# Editing a nanobody against a bacterial DUF503 protein

The target is a bacterial DUF503 domain-containing protein. The nanobody's site spans a helix and a neighbouring β-strand, whose backbone offers hydrogen-bonding partners.

Target sequence: MIIGVRTFDLYIPGCRSLKEKRFVVKSLRDKIRSRFNVSVAEVDHHDLWQRVKIAVVVVNTSADYTNGLLDKVLQIVESERRVNIIEIQTELL

Starting nanobody: QVQLVESGGGLVQPGGSLRLSCAASGFTISDYSMGWYRQAPGKQRELVARFISDGDIRYADSVKGRFTISGDNAKNTVYLQMNSLKPEDTAVYYCNALPPYVRRGQESNMYWGQGTQVTVSS

The two are predicted to dock like this:
């Protein structure tokens, strides 16, 4: 059993309310979940308007498949114009 | 050990050009997703340009058409050509690498250089 975890520490320039942040985060989460069978959660910076940390988690039997899927998730996050990536951490368990 | 060393920063007038270099050691740049970020005083670090895993290139909207990322595998070096520079491009510019593959029982993080200062002012 392989558990893949990738966290994205994100900056949201110009965001001026928690409501606006929630909309951006939901939009990004929905894009990821519509394409991949993964869990996505907000895991830090809940009270900051311009910061969010999201975690993407997948269970699989193949490290190669897991790495490939997490790379495609990364492409989605990098394409999201409303966010900037500050940090990424990846772990396979 | 992984090391990224940026160079080529400096003071330039608006409308000018600079070419930044990022010399990598301890790994081969073609095996990694390489990119450039920048951080202005009092602001968060932001993406400027990145090679992504499918061979495409991602640019921040604010730099599209003005900046070009490129690589030289023989020199193990990534470049950022910056044209038509504006005062708002003033920042510390960081080279960045993301490992292409993570093995079970390991973690990976983004690797960062120490940065090179770019100042655009008259």
């Amino acid at each position: 059993m392989i558990i893949g975890v990738r966290t994205f520490d994100l900056y949201i320039p110009g965001c001026r309310s928690l409501k606006e942040k929630r909309f951006v985060v939901k939009s990004l989460r929905d894009k990821i979940r519509s394409r991949f069978n993964v869990s996505v959660a907000e895991v830090d910076h809940h009270d900051l308007w311009q910061r969010v940390k999201i975690a993407v988690v997948v269970v699989n039997t193949s490290a190669d498949y897991t790495n490939g899927l997490l790379d495609k998730v990364l492409q989605i996050v990098e394409s999201e114009r409303r966010v900037n990536i500050i940090e990424i951490q990846t772990e396979l368990l | 050990q992984v090391q990224l060393v940026e160079s080529g920063g400096g003071l330039v007038q608006p409308g000018g050009s600079l070419r930044l270099s990022c010399a990598a050691s301890g790994f081969t740049i073609s095996d990694y997703s390489m990119g450039w970020y920048r951080q202005a005083p009092g602001k968060q670090r932001e993406l400027v340009a990145r090679f992504i895993s499918d061979g495409d290139i991602r640019y921040a909207d604010s730099v599209k058409g003005r900046f070009t990322i490129s690589g030289d595998n023989a020199k193990n070096t990534v470049y950022l050509q910056m044209n038509s520079l504006k005062p708002e491009d003033t920042a510390v510019y960081y080279c960045n690498a993301l490992p292409p593959y993570v093995r079970r029982g390991q973690e990976s993080n983004m690797y960062w250089g120490q940065g090179t200062q770019v100042t655009v002012s008259s």

All structures and binding changes here are computed from predicted interfaces, not measured. Numbering is sequential along each chain rather than by an antibody scheme, and edits always refer to the nanobody.

## Design 1

Ser53→Phe/Gly105→Arg is a poorer predicted binder than the starting nanobody. Ser53 in CDR2 hydrogen-bonds to target Gln75, and Gly105 in CDR3 pairs backbones with target Leu92. The variant cannot be placed reliably, so contacts cannot show whether either larger side chain is responsible. The start remains the current lead.

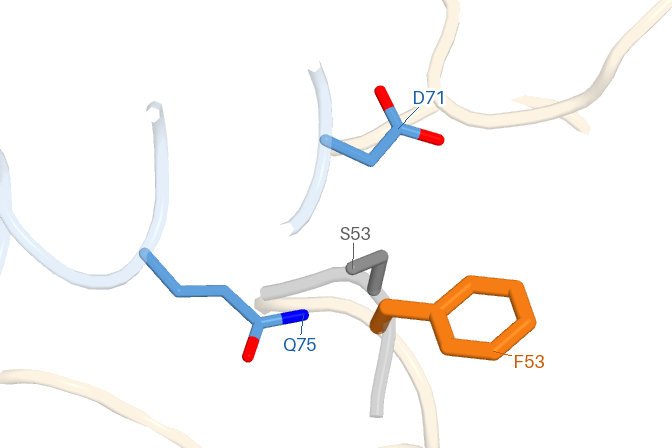
Ser53→Phe laid onto the earlier pose near target Asp71 and Gln75, with the old side chain gray, the new one orange and target residues blue. The close-ups each come from a single predicted structure, whose polar contacts are dashed; only those that persist from model to model count as bonds in the text.

## Design 2

Asp54→Pro leaves predicted binding about the same. This CDR2 aspartate only grazes target Gln75, and proline makes no consistent contact, suggesting that the position contributes little. The edit is not kept.

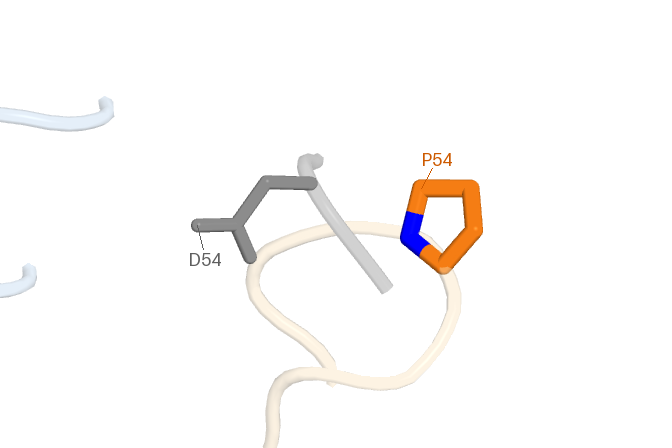
Asp54→Pro, with the old binder laid onto the new pose.

## Design 3

With Ser108→Tyr in CDR3, predicted binding is essentially unchanged. Both residues pair backbones with target Thr90, an interaction that needs no particular side chain, which may explain the tolerance. Serine stays.

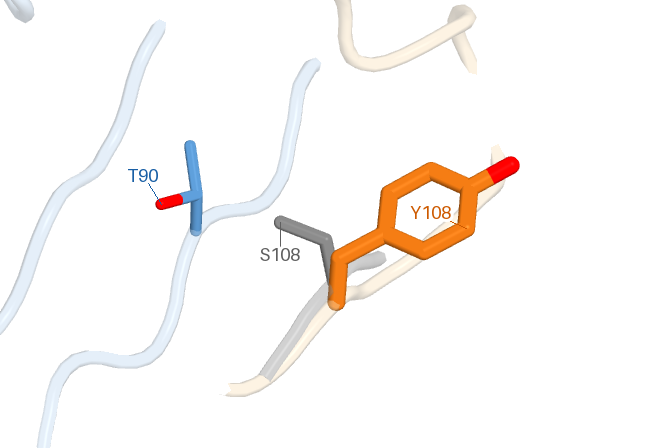
Ser108→Tyr beside target Thr90.

## Design 4

Val102→Phe/Gly105→Met is expected to be a weaker binder and is dropped. In the current lead, CDR3's Val102 rests against target Thr90 and Leu92 and forms a backbone hydrogen bond with target Asn67, while Gly105 pairs with the strand. The variant has no dependable pose; crowding is plausible, but neither edit is isolated.

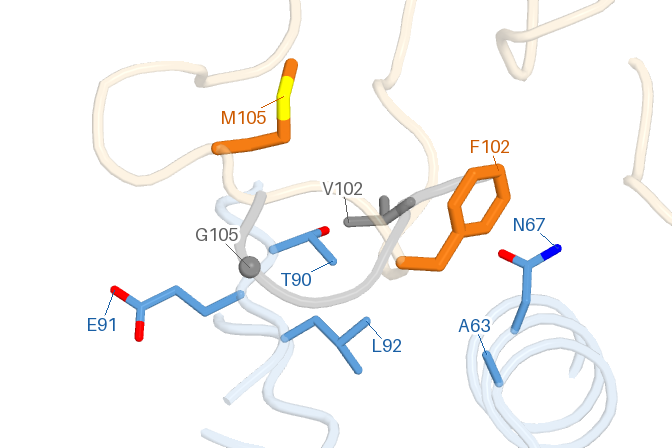
Val102→Phe/Gly105→Met near target Asn67, Thr90 and Leu92.

## Design 5

Leu98→Gly gives a poorer predicted binder, and leucine is retained. Its side chain lies against target Ile88, and without it the complex has no trustworthy placement. Glycine probably both removes hydrophobic contact and loosens the base of CDR3.

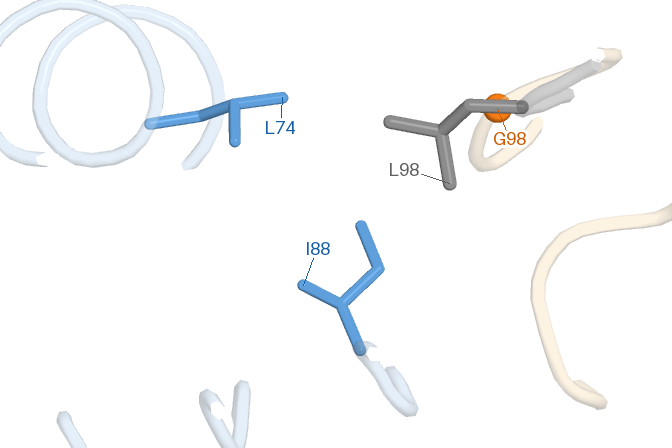
Leu98→Gly near target Leu74 and Ile88.

## Design 6

Ile52→Arg is expected to be a stronger binder and becomes the current lead. The CDR2 isoleucine merely brushes target Gln75 and Glu78, whereas arginine lies along Gln75 and forms salt bridges with target Asp71 and Glu78. A long, positive side chain appears to suit this acidic helix face, despite the loss of binder Asp61's salt bridge with target Arg81.

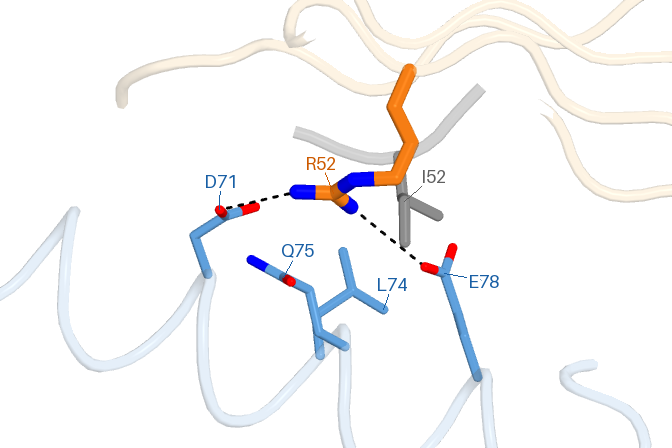
Ile52→Arg beside target Asp71, Gln75 and Glu78.

## Design 7

Arg52→Thr is a poorer predicted binder than the current lead. The salt bridges to target Asp71 and Glu78 vanish, and threonine finds no stable partner. Like isoleucine, it presumably lacks the necessary reach and charge, so arginine stays.

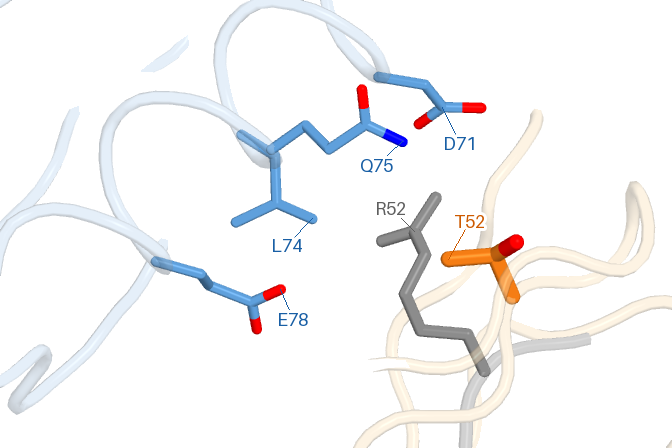
Arg52→Thr near target Asp71, Gln75 and Glu78.

## Design 8

Arg103→Lys/Glu107→Val, both in CDR3, yields a better predicted binder and is carried forward. Either residue at 103 only skims target Leu92. Glu107 sits near the like charge of target Glu91, while valine fits against Glu91 and Gln89 without that repulsion. Charge relief is a likely explanation, though this pair alone cannot establish it.

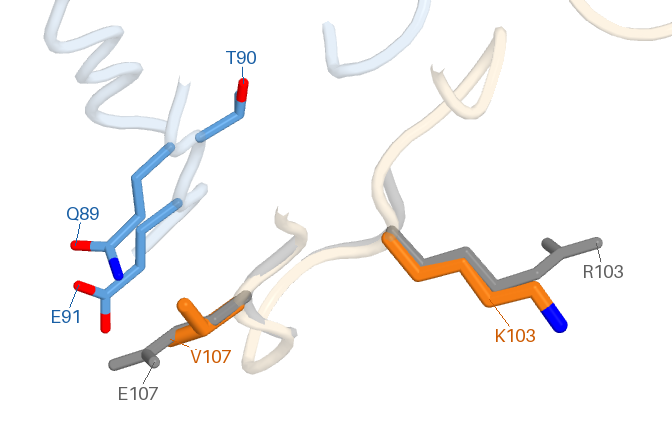
Arg103→Lys/Glu107→Val, with target Gln89, Thr90 and Glu91.

## Design 9

With Arg58→Asn in CDR2, the nanobody is expected to be a weaker binder. Arginine hydrogen-bonds to target Ser79, but asparagine, probably too short, makes no lasting contact. Binder Met110 also loses its backbone hydrogen bond with target Glu87. The edit is discarded.

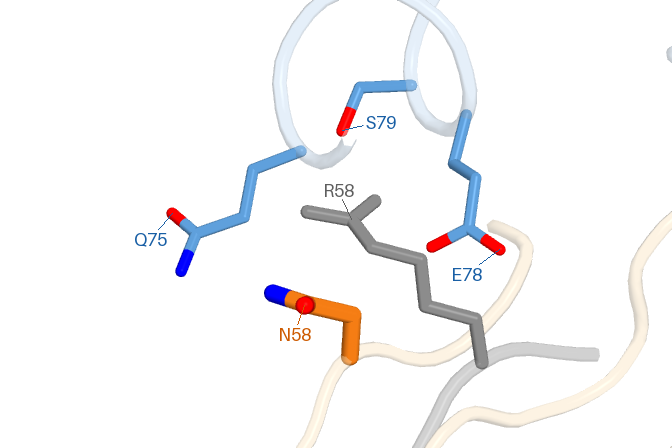
Arg58→Asn near target Gln75, Glu78 and Ser79.

## Design 10

Pro100→Arg/Met110→Leu in CDR3 is a better predicted binder, and both edits enter the current lead. Position 100 remains marginal to target Asn67. Met110 contacts target Glu87 and Ile88, whereas leucine settles against Ile88 and pairs backbones with it. Framework Tyr37 also gains a hydrogen bond to target Glu78. Closer strand pairing may help, but the edits' shares are unresolved.

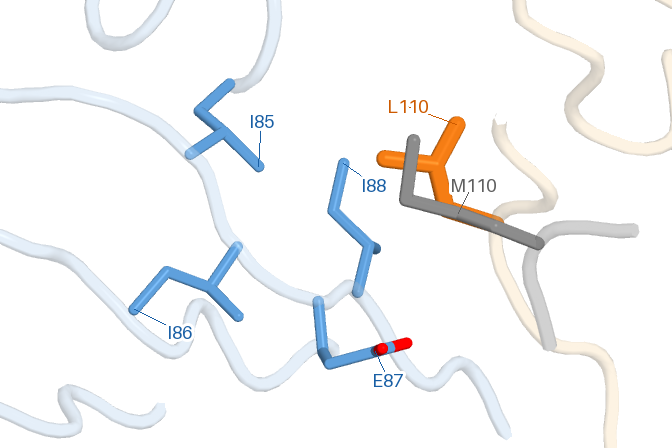
Met110→Leu beside target Glu87 and Ile88.

## Design 11

Val102→Gly is expected to be a much weaker binder and is not adopted. The backbone hydrogen bond to target Asn67 survives, but packing against target Thr90 and Leu92 disappears. Neighbouring binder Tyr101 also loses its hold on target Ala63 and Asp64, suggesting that valine both fills space and steadies the loop.

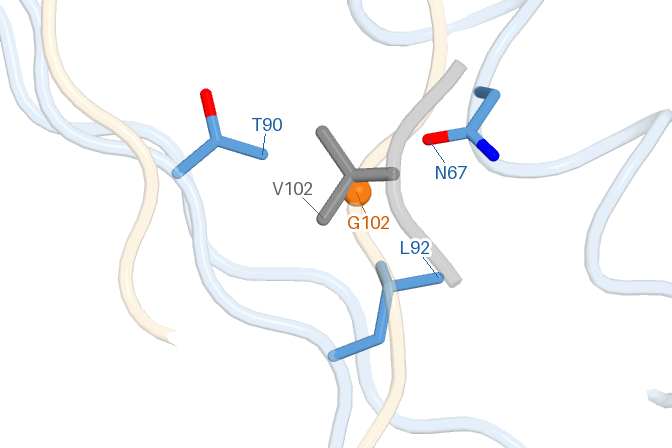
Val102→Gly near target Asn67, Thr90 and Leu92.

## Design 12

Val107→Ser/Leu110→Trp makes a poorer predicted binder, so the current lead stands. Serine still touches target Glu91 but gives up Gln89. Tryptophan keeps the contacts with target Ile88 and reaches Ile85, yet binder Tyr37 loses target Glu78. Either the smaller residue or the bulkier one could account for the decline.

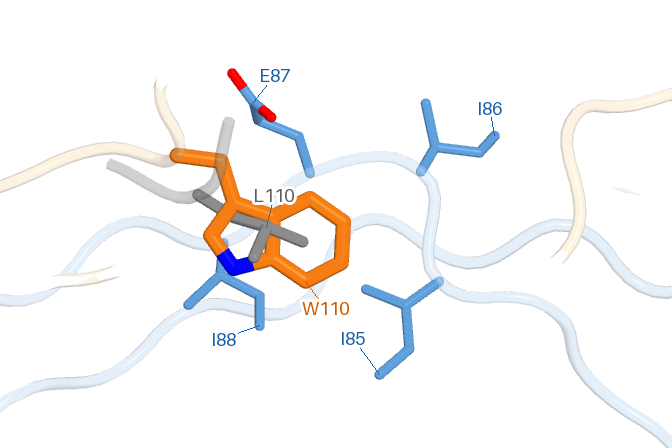
Leu110→Trp near target Ile85 and Ile88.

## Design 13

Lys103→Arg makes no real difference to predicted binding, and lysine stays. Both residues only graze target Leu92. Since this reverses half of design 8 without evident cost, Val107 probably supplied that gain.

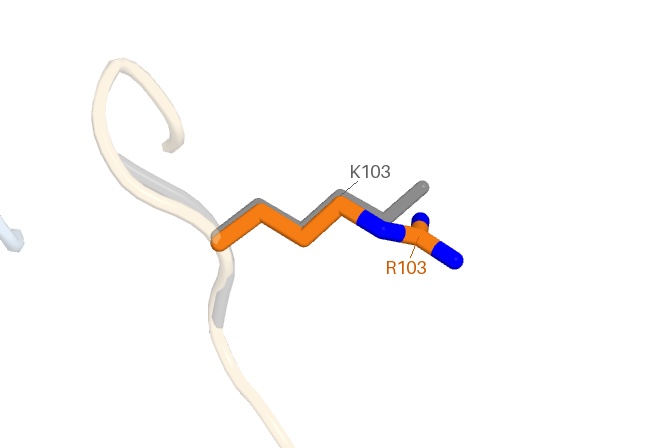
Lys103→Arg in close-up.

## Design 14

Arg100→Ile produces a better predicted binder, which takes over as the current lead. Neither residue does more than brush target Asn67, so direct contacts do not explain the gain. Elsewhere, binder Arg58 gains a salt bridge with target Glu78, although binder Asp56 approaches the like charge of target Asp71. The effect may work through loop shape.

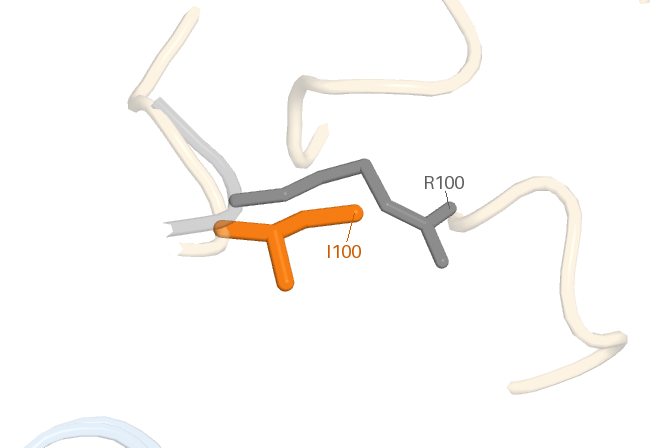
Arg100→Ile in close-up.

## Design 15

Arg50→His/Val102→Leu is expected to be a weaker binder and is set aside. In CDR2, histidine replaces arginine's salt bridge to target Glu78 with a glancing contact. Leucine preserves valine's contacts with target Asn67, Thr90 and Leu92. The lost salt bridge is therefore the likelier cause, though the edits are not separated.

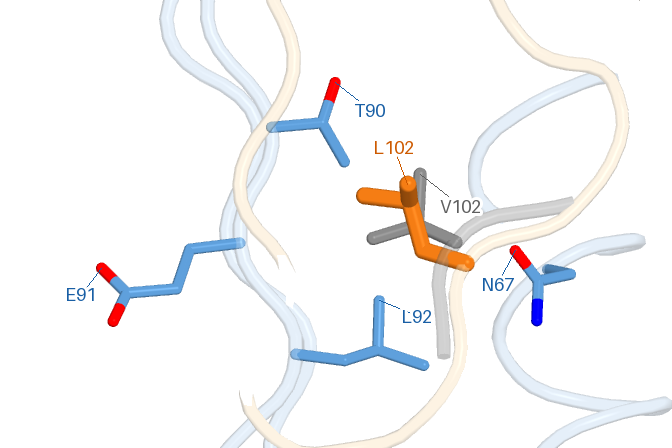
Val102→Leu beside target Asn67, Thr90 and Leu92.

## Design 16

Lys103→Arg, now alongside Ile100, again leaves predicted binding about level. Contact with target Leu92 stays minimal, so either basic residue seems to serve. Lysine is retained.

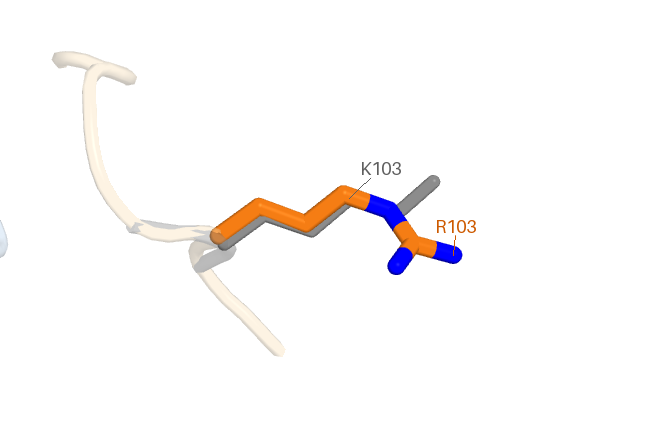
A close-up of Lys103→Arg.

## Design 17

For Arg104→Pro in CDR3, expected binding is little changed. Arginine lies against target Ile2 and Leu93; proline keeps Ile2 and exchanges Leu93 for Ala63. Positive charge seems dispensable here, but the edit is not carried forward.

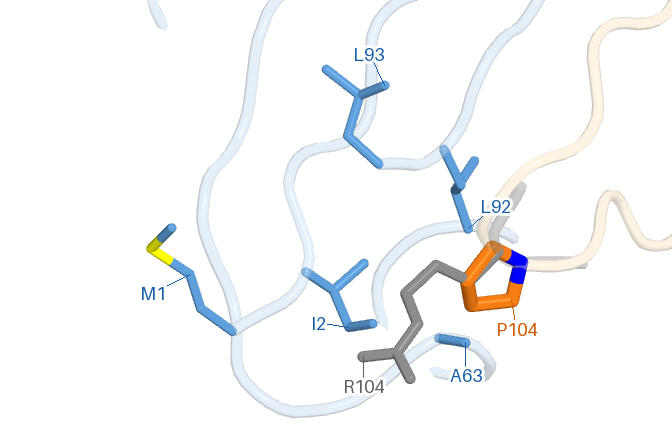
Arg104→Pro near target Ile2, Ala63 and Leu93.

## Design 18

Arg50→Ile/Gly105→Val is a far poorer predicted binder and is dropped. Isoleucine touches target Glu78 but cannot form arginine's salt bridge, and binder Tyr37 and Leu47 lose that glutamate too. Valine keeps the backbone pairing with target Leu92, though it might strain a loop suited to glycine. Both edits could contribute.

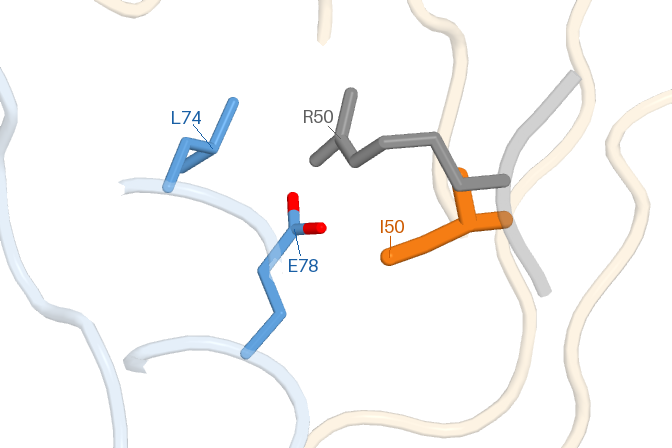
Arg50→Ile near target Leu74 and Glu78.

## Design 19

Pro99→Lys/Asn109→Tyr in CDR3 is predicted to bind about as well as the current lead. Position 99 stays at the fringe of target Arg6, and tyrosine trades asparagine's hydrogen bond with target Gln89 for packing. Binder Arg52 loses its salt bridge to target Asp71 while binder Ser53 gains a hydrogen bond there. These exchanges may balance out, and neither edit is kept.

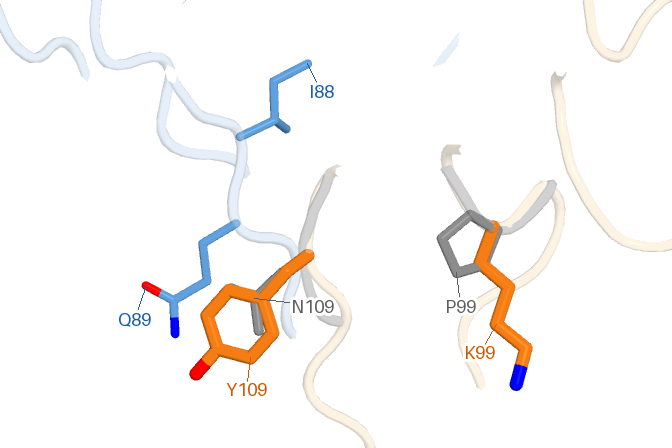
Pro99→Lys/Asn109→Tyr near target Ile88 and Gln89.

## What the predictions favor

The best is design 14, carrying Ile52→Arg/Pro100→Ile/Arg103→Lys/Glu107→Val/Met110→Leu. It is expected to be a much stronger binder than the start, and its interface is modelled with confidence.

Final nanobody: QVQLVESGGGLVQPGGSLRLSCAASGFTISDYSMGWYRQAPGKQRELVARFRSDGDIRYADSVKGRFTISGDNAKNTVYLQMNSLKPEDTAVYYCNALPIYVKRGQVSNLYWGQGTQVTVSS

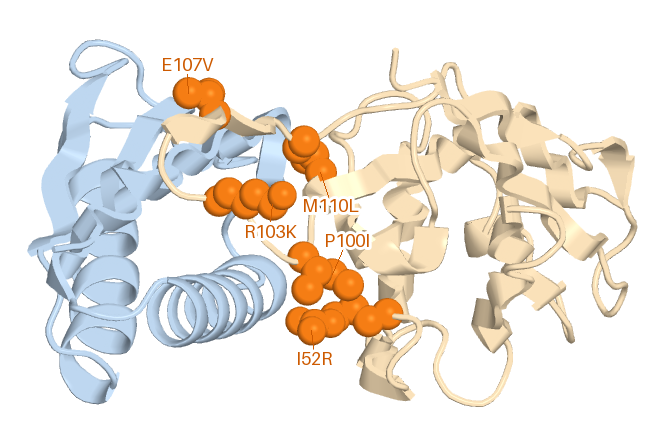
The final complex, with the target pale blue, the binder pale orange and side chains that differ from the start as orange spheres.

Against the helix, the predictions favor long, positive side chains. Binder Arg52 forms a salt bridge with target Asp71, and binder Arg50 and Arg58 do so with target Glu78, which framework Tyr37 and Leu47 also contact.

Along the strand, they favor backbone pairing of binder Gly105, Ser108 and Leu110 with target Leu92, Thr90 and Ile88, respectively. Medium-sized hydrophobic residues support this: binder Leu98 and Leu110 against target Ile88, and binder Val102 against target Thr90 and Leu92. Uncharged Val107 suits the spot beside target Glu91, and isoleucine is preferred to arginine at binder position 100. Binder positions 54, 103, 104 and 108 tolerate the replacements tried.

The predictions argue against shortening the CDR2 arginines, placing glycine at binder position 98 or 102, or putting an acid beside target Glu91. Enlarging binder Gly105 also looks risky, although it is only ever tested alongside another edit.